# Editing a Minibinder Against Salmonella RatA

The starting design is a 66-residue minibinder that meets its target, the ribosome association toxin RatA of Salmonella enterica, with four strands and a helix. All structures and binding changes described here are computational predictions, not observations.

Target sequence: MPQISRTALVPYSAEQMYQLVNDVQSYPQFLPGCVGSRVLESSPAQMTAAVDVSKAGISKTFTTRNQLTRNQSILMHLVDGPFKKLIGGWKFTPLSPRRAVLSFSLILSLLINSLSWRLVVYSKS

Starting design: PPARRGRRRFYFPLAMGRIDGRRVMLVFPAERDGDELTVDLRVIEEENMTPEHFESDDAWDAVFDD

Here is the predicted structure of the unmutated complex.
């Protein structure tokens, strides 16, 4: 099962990067195929959002549920009916007031299989 | 950042917003060369953004074609 894990040193604080990553309402501006998002539930420790994705005329709504530790970590779950599956996460480690180490992990096979985008790729041409 | 191979290079944006008045994007640069996938994690400020950073269709095509 492919997993991707990377770290990066960035010239921004852990707080700045946490806020950037946790802004789910910005998803339609950058997330591939994303045409809308809405926050279904939000608290200091948890955020649930519905994300609308459209590719090659096919639209789907995916619900993400994130477990939050403010300025420190985000654990990302994909919600599928009554089930949640961990698909990845972020960790924000401060180095100074203006620098941080970002750690990102993603279980790519779970994401791709759950999204069922393979048929959409064949219809692109 | 890895050297270009010119084959299946793509960028997958992970986050974007404003920090101190300028746009900042967190991206997942990836390159597929046959059966090998090289991956990195990078921050791109607005002055360094190019159209390639926003062309996600190539990223999905590269993943699903294999």
């Amino acid at each position: 099962m492919p997993q991707i894990s990377r770290t990066a040193l960035v010239p921004y604080s852990a707080e700045q990067m946490y806020q950037l990553v946790n802004d789910v309402q910005s998803y339609p501006q950058f997330l591939p195929g994303c045409v809308g998002s809405r926050v279904l539930e939000s608290s200091p420790a948890q955020m649930t959002a519905a994300v609308d994705v459209s590719k090659a005329g096919i639209s789907k709504t995916f619900t993400t549920r994130n477990q939050l530790t403010r300025n420190q970590s985000i654990l990302m779950h994909l919600v599928d009916g009554p089930f949640k599956k961990l698909i990845g996460g972020w960790k924000f480690t401060p180095l100074s007031p203006r620098r941080a180490v970002l750690s990102f992990s993603l279980i790519l096979s779970l994401l791709i299989n759950s999204l069922s985008w393979r048929l959409v790729v064949y219809s692109k041409s | 950042p890895p050297a270009r191979r010119g084959r299946r290079r793509f960028y997958f944006p992970l986050a974007m917003g404003r920090i101190d008045g300028r746009r900042v994007m967190l991206v997942f640069p990836a390159e597929r060369d046959g059966d090998e996938l090289t991956v990195d994690l990078r921050v791109i400020e607005e002055e360094n953004m190019t159209p390639e950073h926003f062309e996600s269709d190539d990223a999905w095509d590269a993943v699903f074609d294999d």

The binder's first two strands lie against a largely hydrophobic target surface that includes Leu20, Val21, Phe30 and Trp90. Its third and fourth strands run beside target residues 4 to 12. From the binder's helix, Trp60 rests on target Pro32, and Asp61 forms a salt bridge with target Lys55.

Each mutant is made from the working design, the best so far, and compared with it.

## 1. Pro13 to Phe, Leu14 to Phe and Leu41 to Val

In the first strand, Pro13 touches target Phe30 and Pro32, and Leu14 touches target Trp90. In the fourth, Leu41 meets target Arg6, Thr7, Ala8 and Trp90. Here the three edits sharply lower predicted binding.

The binder shifts. Phe13 now meets target Leu31 and Pro32, Phe14 adds target Val21 and Met76, and Val41 loses target Ala8. Two new rings may be too bulky for the original fit, but no edit is tested alone. The starting design remains the working design.

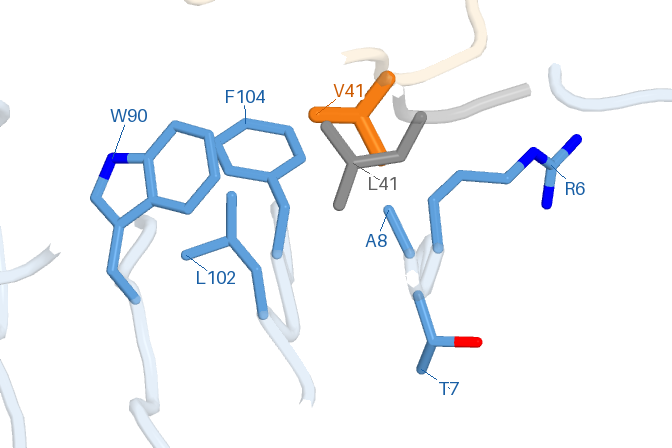
Leu41 to Val near target Arg6, Thr7, Ala8 and Trp90, with the old side chain gray, the new one orange and target residues blue. In every panel, a dashed line is a polar contact in that particular model; only those that persist from model to model count as bonds in the text.

## 2. Met16 to Pro and Ile19 to Arg

Both sites are in the first strand. Met16 lies against target Phe30 and hydrogen-bonds to target Ser26 through the backbone, while Ile19 touches target Tyr12 and Gln16. The pair is likely a large setback for binding.

No reliable placement emerges for this mutant, and it is dropped. Proline lacks an amide hydrogen and can disrupt a strand, while arginine puts charge into a hydrophobic contact. Either could be responsible.

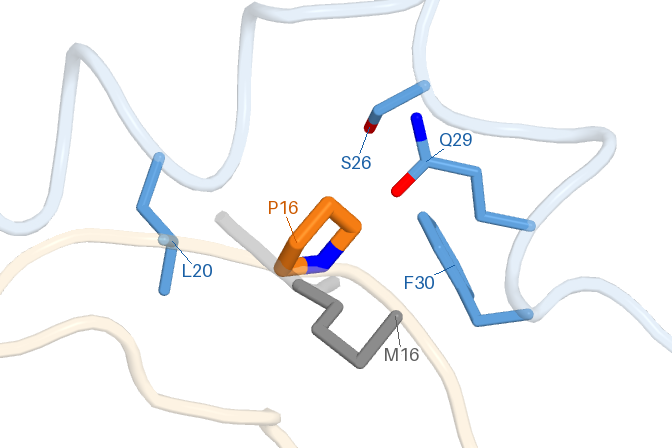
Met16 to Pro, overlaid on the earlier pose, near target Leu20, Ser26, Gln29 and Phe30.

## 3. Val24 to Met

Val24, in the second strand, rests against target Tyr12. There is reason to expect that methionine makes binding weaker.

Met24 keeps that contact and reaches target Met17 and Leu20, but binder Val43 loses touch with target Tyr12. A compact, branched residue may support the strand better than a long, flexible one. Valine stays.

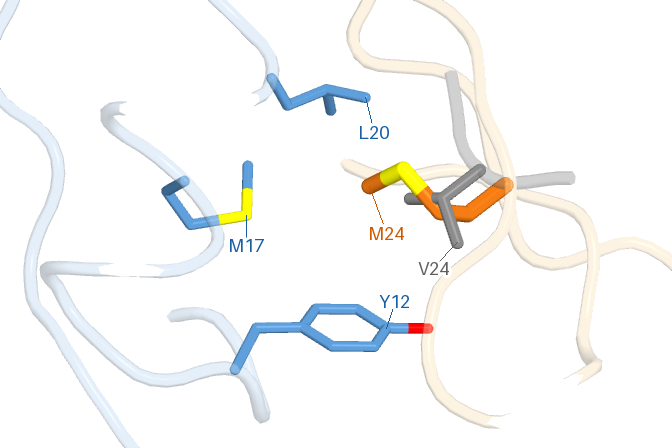
Val24 to Met beside target Tyr12, Met17 and Leu20.

## 4. Ser56 to Val and Ala62 to Leu

In the helix, Ser56 only grazes target Pro32, and Ala62 has no consistent partner. Here the two edits raise predicted binding.

Val56 settles against target Pro32, and Leu62 reaches target Trp117. The binder also shifts, bringing its Val24 and Leu26 against target Leu20. Both new side chains plausibly help by covering nonpolar rings, although their contributions cannot be separated. This mutant becomes the working design.

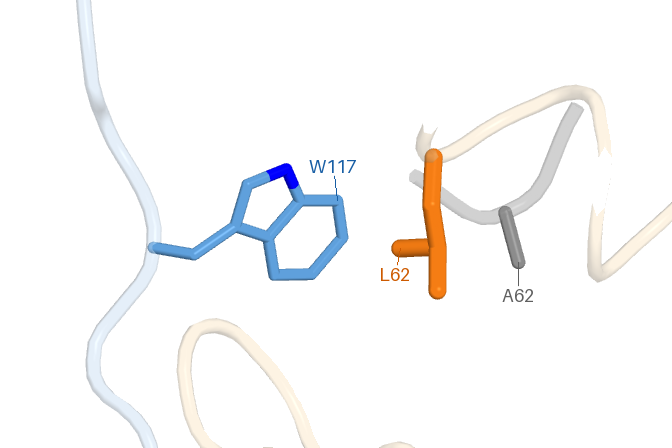
Ala62 to Leu beside target Trp117, with the earlier binder overlaid on the mutant's pose.

## 5. Met16 to Ala

In the working design, Met16 of the first strand contacts target Phe30 and Leu31. Shortening it to alanine is likely an improvement in binding.

Ala16 keeps both contacts. Binder Arg23 gains a hydrogen bond to the backbone of target Phe30, and binder Asp40 meets target Lys124, though some helix contacts are lost. A methyl group seems sufficient here and may let the strand settle more comfortably. The edit is carried forward.

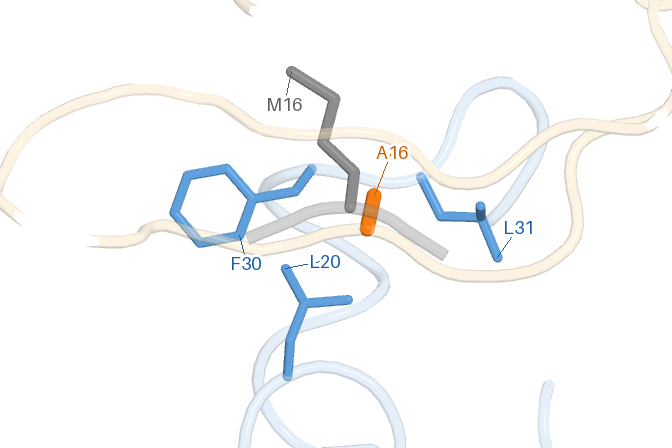
Met16 to Ala near target Leu20, Phe30 and Leu31.

## 6. Ala15 to Phe

The neighboring Ala15 sits against target Val21 and Tyr27. There is reason to expect that phenylalanine makes binding much weaker.

The ring keeps both partners and adds target Trp90, but binder Leu26 loses target Met17 and Leu20. The larger side chain probably crowds this hydrophobic patch and displaces its neighbors. Alanine stays.

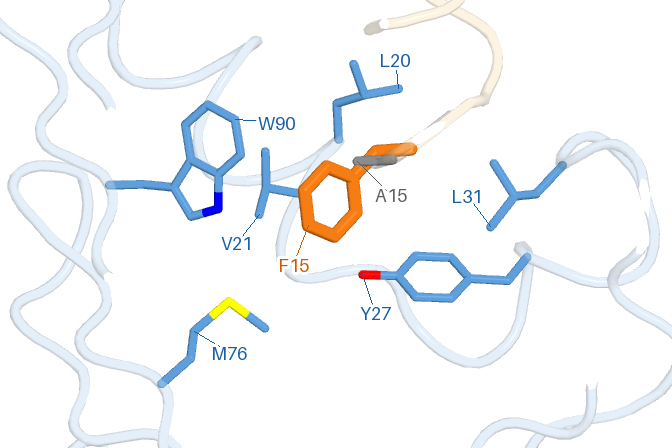
Ala15 to Phe among target Leu20, Val21, Tyr27 and Trp90.

## 7. Glu36 to Asp

Glu36, in the third strand, touches target Val120. Here the edit keeps predicted binding about steady.

Asp36 retains both the charge and the contact, so the extra methylene of glutamate appears unimportant. Gains and losses elsewhere may roughly cancel. The working design is unchanged.

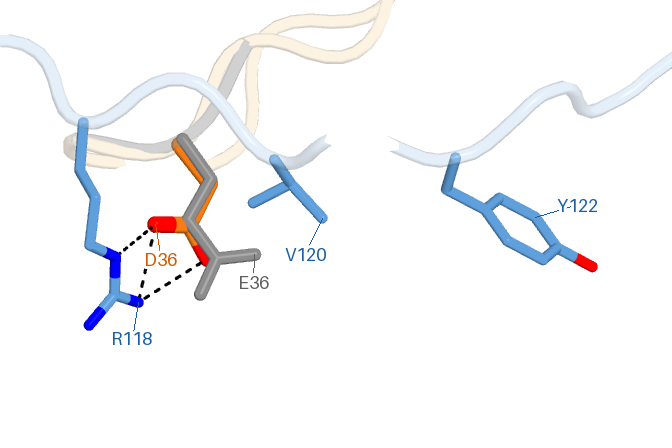
Glu36 to Asp near target Arg118, Val120 and Tyr122.

## 8. Asp57 to Lys, Leu62 to Ala and Phe64 to Ala

All three sites are in the helix. Asp57 touches target Lys55, Leu62 touches target Trp117, and Phe64 lies among target Val53, Lys60, Phe62 and Pro82. The combination is likely a severe setback for binding.

Neither alanine holds a lasting contact, and Lys57 only brushes target Lys55. Binder Asp35 and Leu37 also lose backbone hydrogen bonds to target Arg118 and Val120, respectively. Lost hydrophobic packing and repulsion between the lysines could both contribute. None of the edits is kept.

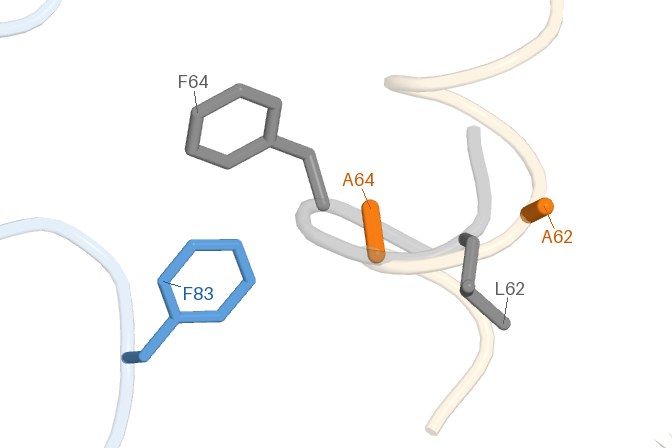
Phe64 to Ala and Leu62 to Ala, with target Phe83 drawn and the earlier binder overlaid on the mutant's pose.

## 9. Phe54 to Gln

Phe54, in the loop before the helix, lies against target Pro32. There is reason to expect that glutamine makes binding weaker.

Gln54 hardly reaches the proline, and the backbone hydrogen bond between binder Asp35 and target Arg118 disappears. An aromatic face packs well on a proline ring, and a polar amide is probably a poor substitute. Phenylalanine stays.

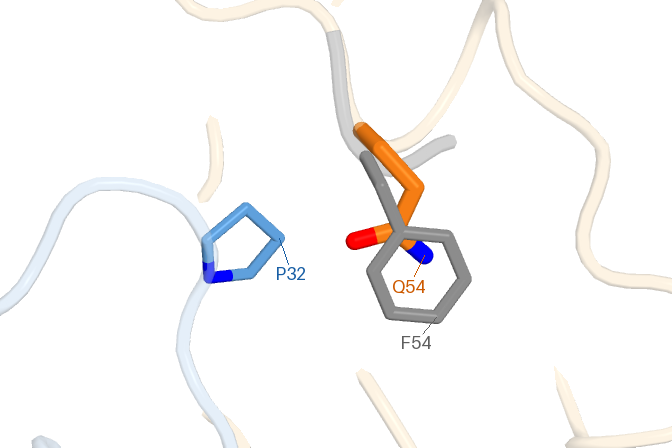
Phe54 to Gln beside target Pro32.

## 10. Glu36 to Asp and Phe54 to Gln

This mutant combines edits at Glu36, which touches target Val120, and Phe54, which touches target Pro32. Here the pair lowers predicted binding.

Asp36 holds its contact, while Gln54 again makes only a glancing one. Given the two single mutants, the loss probably comes from removing the aromatic ring. The pair is set aside.

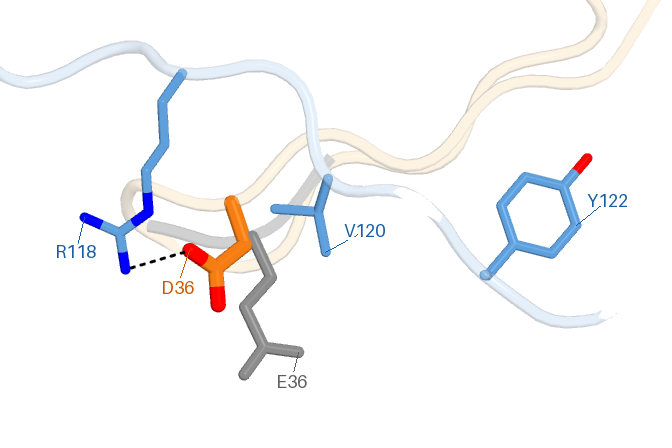
Glu36 to Asp near target Arg118, Val120 and Tyr122.

## 11. Gly17 to Leu, Arg18 to Phe and Glu36 to Asn

In the first strand, Gly17 lightly touches target Leu20 and Phe30, and Arg18 lies against that same phenylalanine. Glu36 contacts target Val120. The three edits are likely a major setback for binding.

The mutant has no dependable bound pose and is discarded. Leucine may not fit where glycine approaches the target, but with three simultaneous edits the cause remains open.

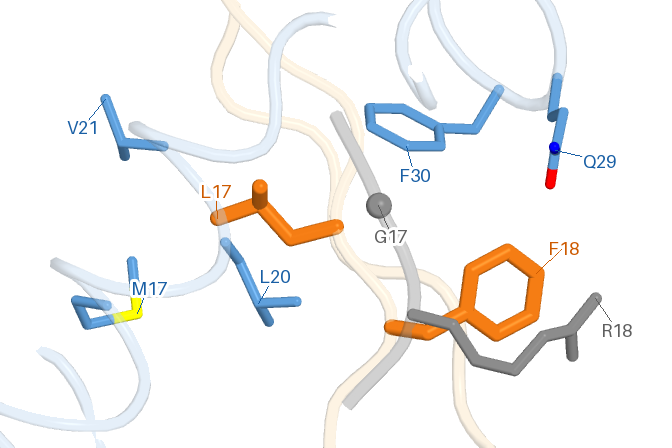
Gly17 to Leu and Arg18 to Phe near target Met17, Leu20, Val21 and Phe30.

## 12. Asp57 to Phe

Asp57, in the helix, sits against target Lys55. There is reason to expect that phenylalanine makes binding far weaker.

Phe57 still touches the lysine and adds target Gly33, which binder Val56 loses. The backbone bond from binder Asp35 to target Arg118 also goes. The site may prefer a small, negative residue beside the positive lysine, which would fit mutant 8 as well. Aspartate stays.

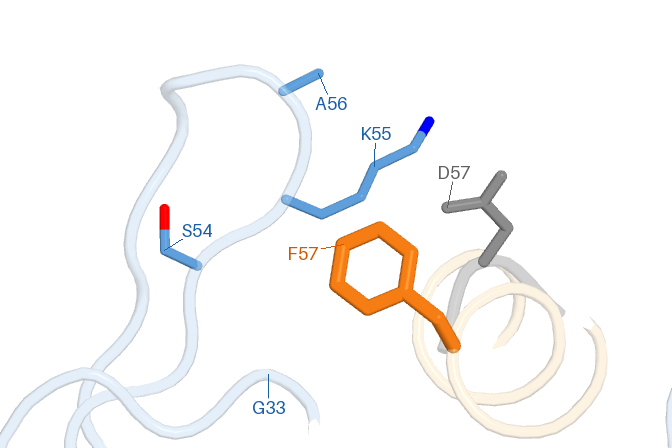
Asp57 to Phe near target Gly33, Ser54 and Lys55.

## 13. Phe64 to Trp

Phe64, late in the helix, contacts target Val53, Lys60, Phe62 and Pro82. Here tryptophan greatly lowers predicted binding.

Trp64 keeps target Lys60 but trades the nonpolar partners for target Ser54 and Lys55. Binder Asp35 and Leu37 lose backbone bonds, as in mutant 8. The site seems to suit a ring of phenylalanine's size, with the larger indole forced toward more polar surface. The edit is not kept.

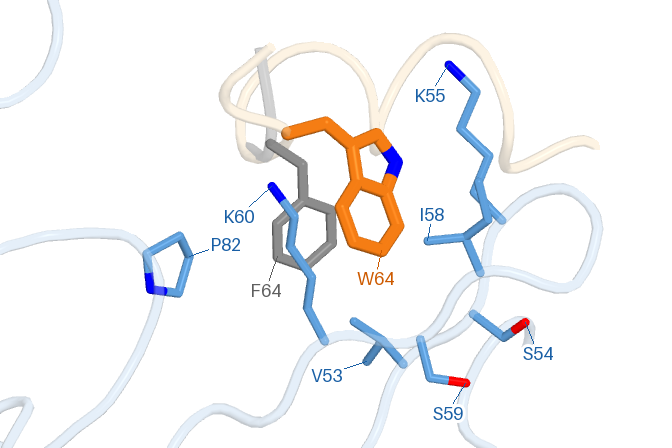
Phe64 to Trp among target Val53, Ser54, Lys55, Lys60 and Pro82.

## 14. Glu36 to Asp, Trp60 to Met and Val63 to Leu

Glu36 touches target Val120. In the helix, Trp60 meets target Lys55, Ile58 and Lys60, while Val63 meets target Phe62, Pro82 and Phe83. Together the edits are likely an improvement in binding.

Asp36 now forms a salt bridge with target Arg118. Met60 lies against target Val53 and Lys55, and Leu63 contacts target Val53 and Phe62, with a backbone hydrogen bond to target Lys60. Binder Leu62 gains a backbone bond to target Trp117.

Because Asp36 alone made little difference, better helix packing is a plausible explanation, but the salt bridge may help in this setting. All three edits enter the working design.

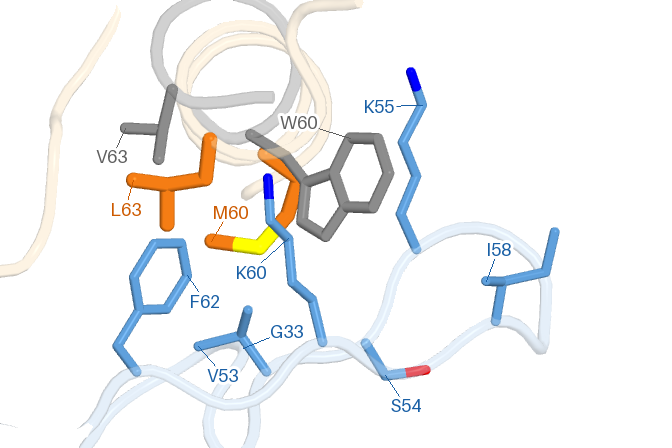
Trp60 to Met and Val63 to Leu near target Val53, Lys55, Ile58, Lys60 and Phe62.

## 15. Ala16 to Leu

Ala16, in the first strand, contacts target Phe30 and Leu31. There is reason to expect that leucine makes binding much weaker.

Leu16 keeps only target Phe30. Binder Ala15 loses target Tyr27, and binder Arg18 loses target Phe30. Since alanine also outperforms methionine here, space appears tight. Alanine stays.

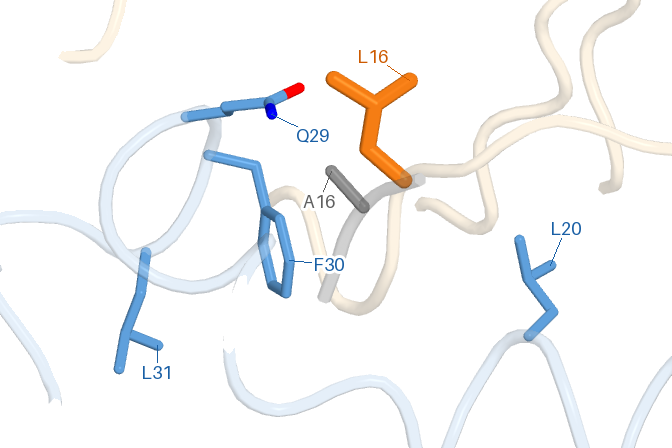
Ala16 to Leu near target Leu20, Gln29, Phe30 and Leu31.

## 16. Ala15 to Phe and Ala16 to Leu

Ala15 touches target Val21 and Tyr27, next to Ala16 on target Phe30 and Leu31. Here enlarging both steeply lowers predicted binding.

Phe15 adds target Leu20 and Trp90, but Leu16 loses target Leu31, and binder Arg23 loses its hydrogen bond to the target backbone. Each edit is unfavorable alone, and together they probably still crowd the strand. Both alanines stay.

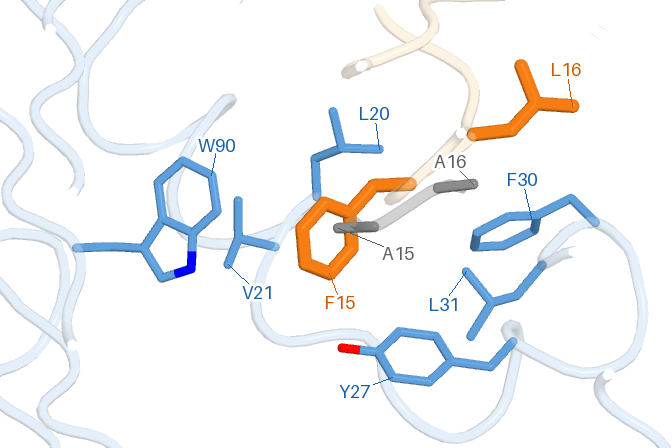
Ala15 to Phe and Ala16 to Leu among target Leu20, Val21, Tyr27, Phe30, Leu31 and Trp90.

## 17. Leu62 to Glu and Asp65 to Glu

Leu62, in the helix, rests on target Trp117 and shares a backbone hydrogen bond with it. Asp65, in the following loop, hydrogen-bonds to target Ser116 and also touches the tryptophan. The pair is likely a setback for binding.

Neither glutamate holds a stable contact, and binder Asp36 loses its salt bridge. Charge at position 62 probably suits the indole poorly, while a longer acid at 65 may miss the serine. The edits are not separated, and neither is kept.

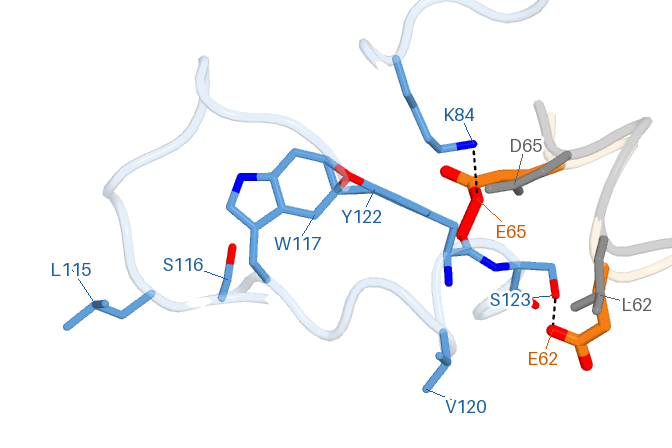
Leu62 to Glu and Asp65 to Glu near target Leu115, Ser116 and Trp117.

## The final design

Mutant 14 is the best overall, with a confidently modelled interface and much stronger predicted binding than the start. It carries Met16 to Ala, Glu36 to Asp, Ser56 to Val, Trp60 to Met, Ala62 to Leu and Val63 to Leu.

Final sequence: PPARRGRRRFYFPLAAGRIDGRRVMLVFPAERDGDDLTVDLRVIEEENMTPEHFEVDDAMDLLFDD

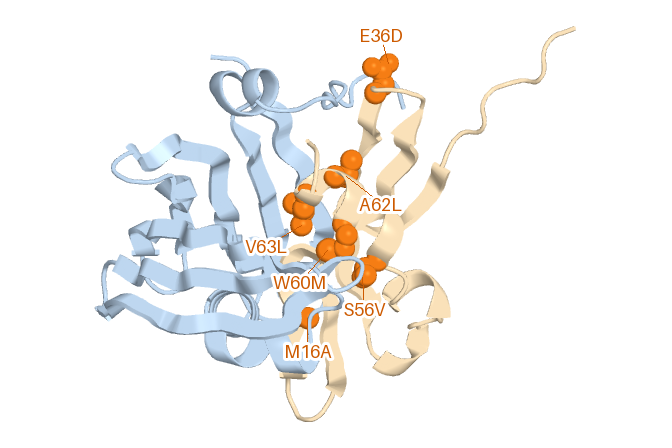
The final complex, with the target pale blue, the binder pale orange and side chains that differ from the start shown as orange spheres.

## What this target wants from a binder

Against target Val21, Tyr27, Phe30 and Leu31, the predictions favor alanine at binder positions 15 and 16. They favor compact Val24 beside target Tyr12 and Leu20. Binder Leu14, Leu26 and Leu41 surround target Trp90, though none is tested alone.

Near the binder's end, the predictions favor fitted hydrophobic groups: Phe54 and Val56 on target Pro32, Leu62 on target Trp117, and Met60, Leu63 and Phe64 around target Val53. Several of these preferences rest on combined edits.

The favored polar arrangement keeps binder Asp57 and Asp61 near target Lys55, an acid at position 36 near target Arg118, and Asp65 at target Ser116. It also preserves backbone bonds from binder Asp35 and Leu37 to target Arg118 and Val120, which often break in poorer mutants.

The predictions disfavor bulk at binder positions 15, 16 and 57, tryptophan at 64, and polar replacements for the groups covering target Pro32 and Trp117. A side chain that reaches more target residues can still worsen predicted binding, apparently by unseating its neighbors.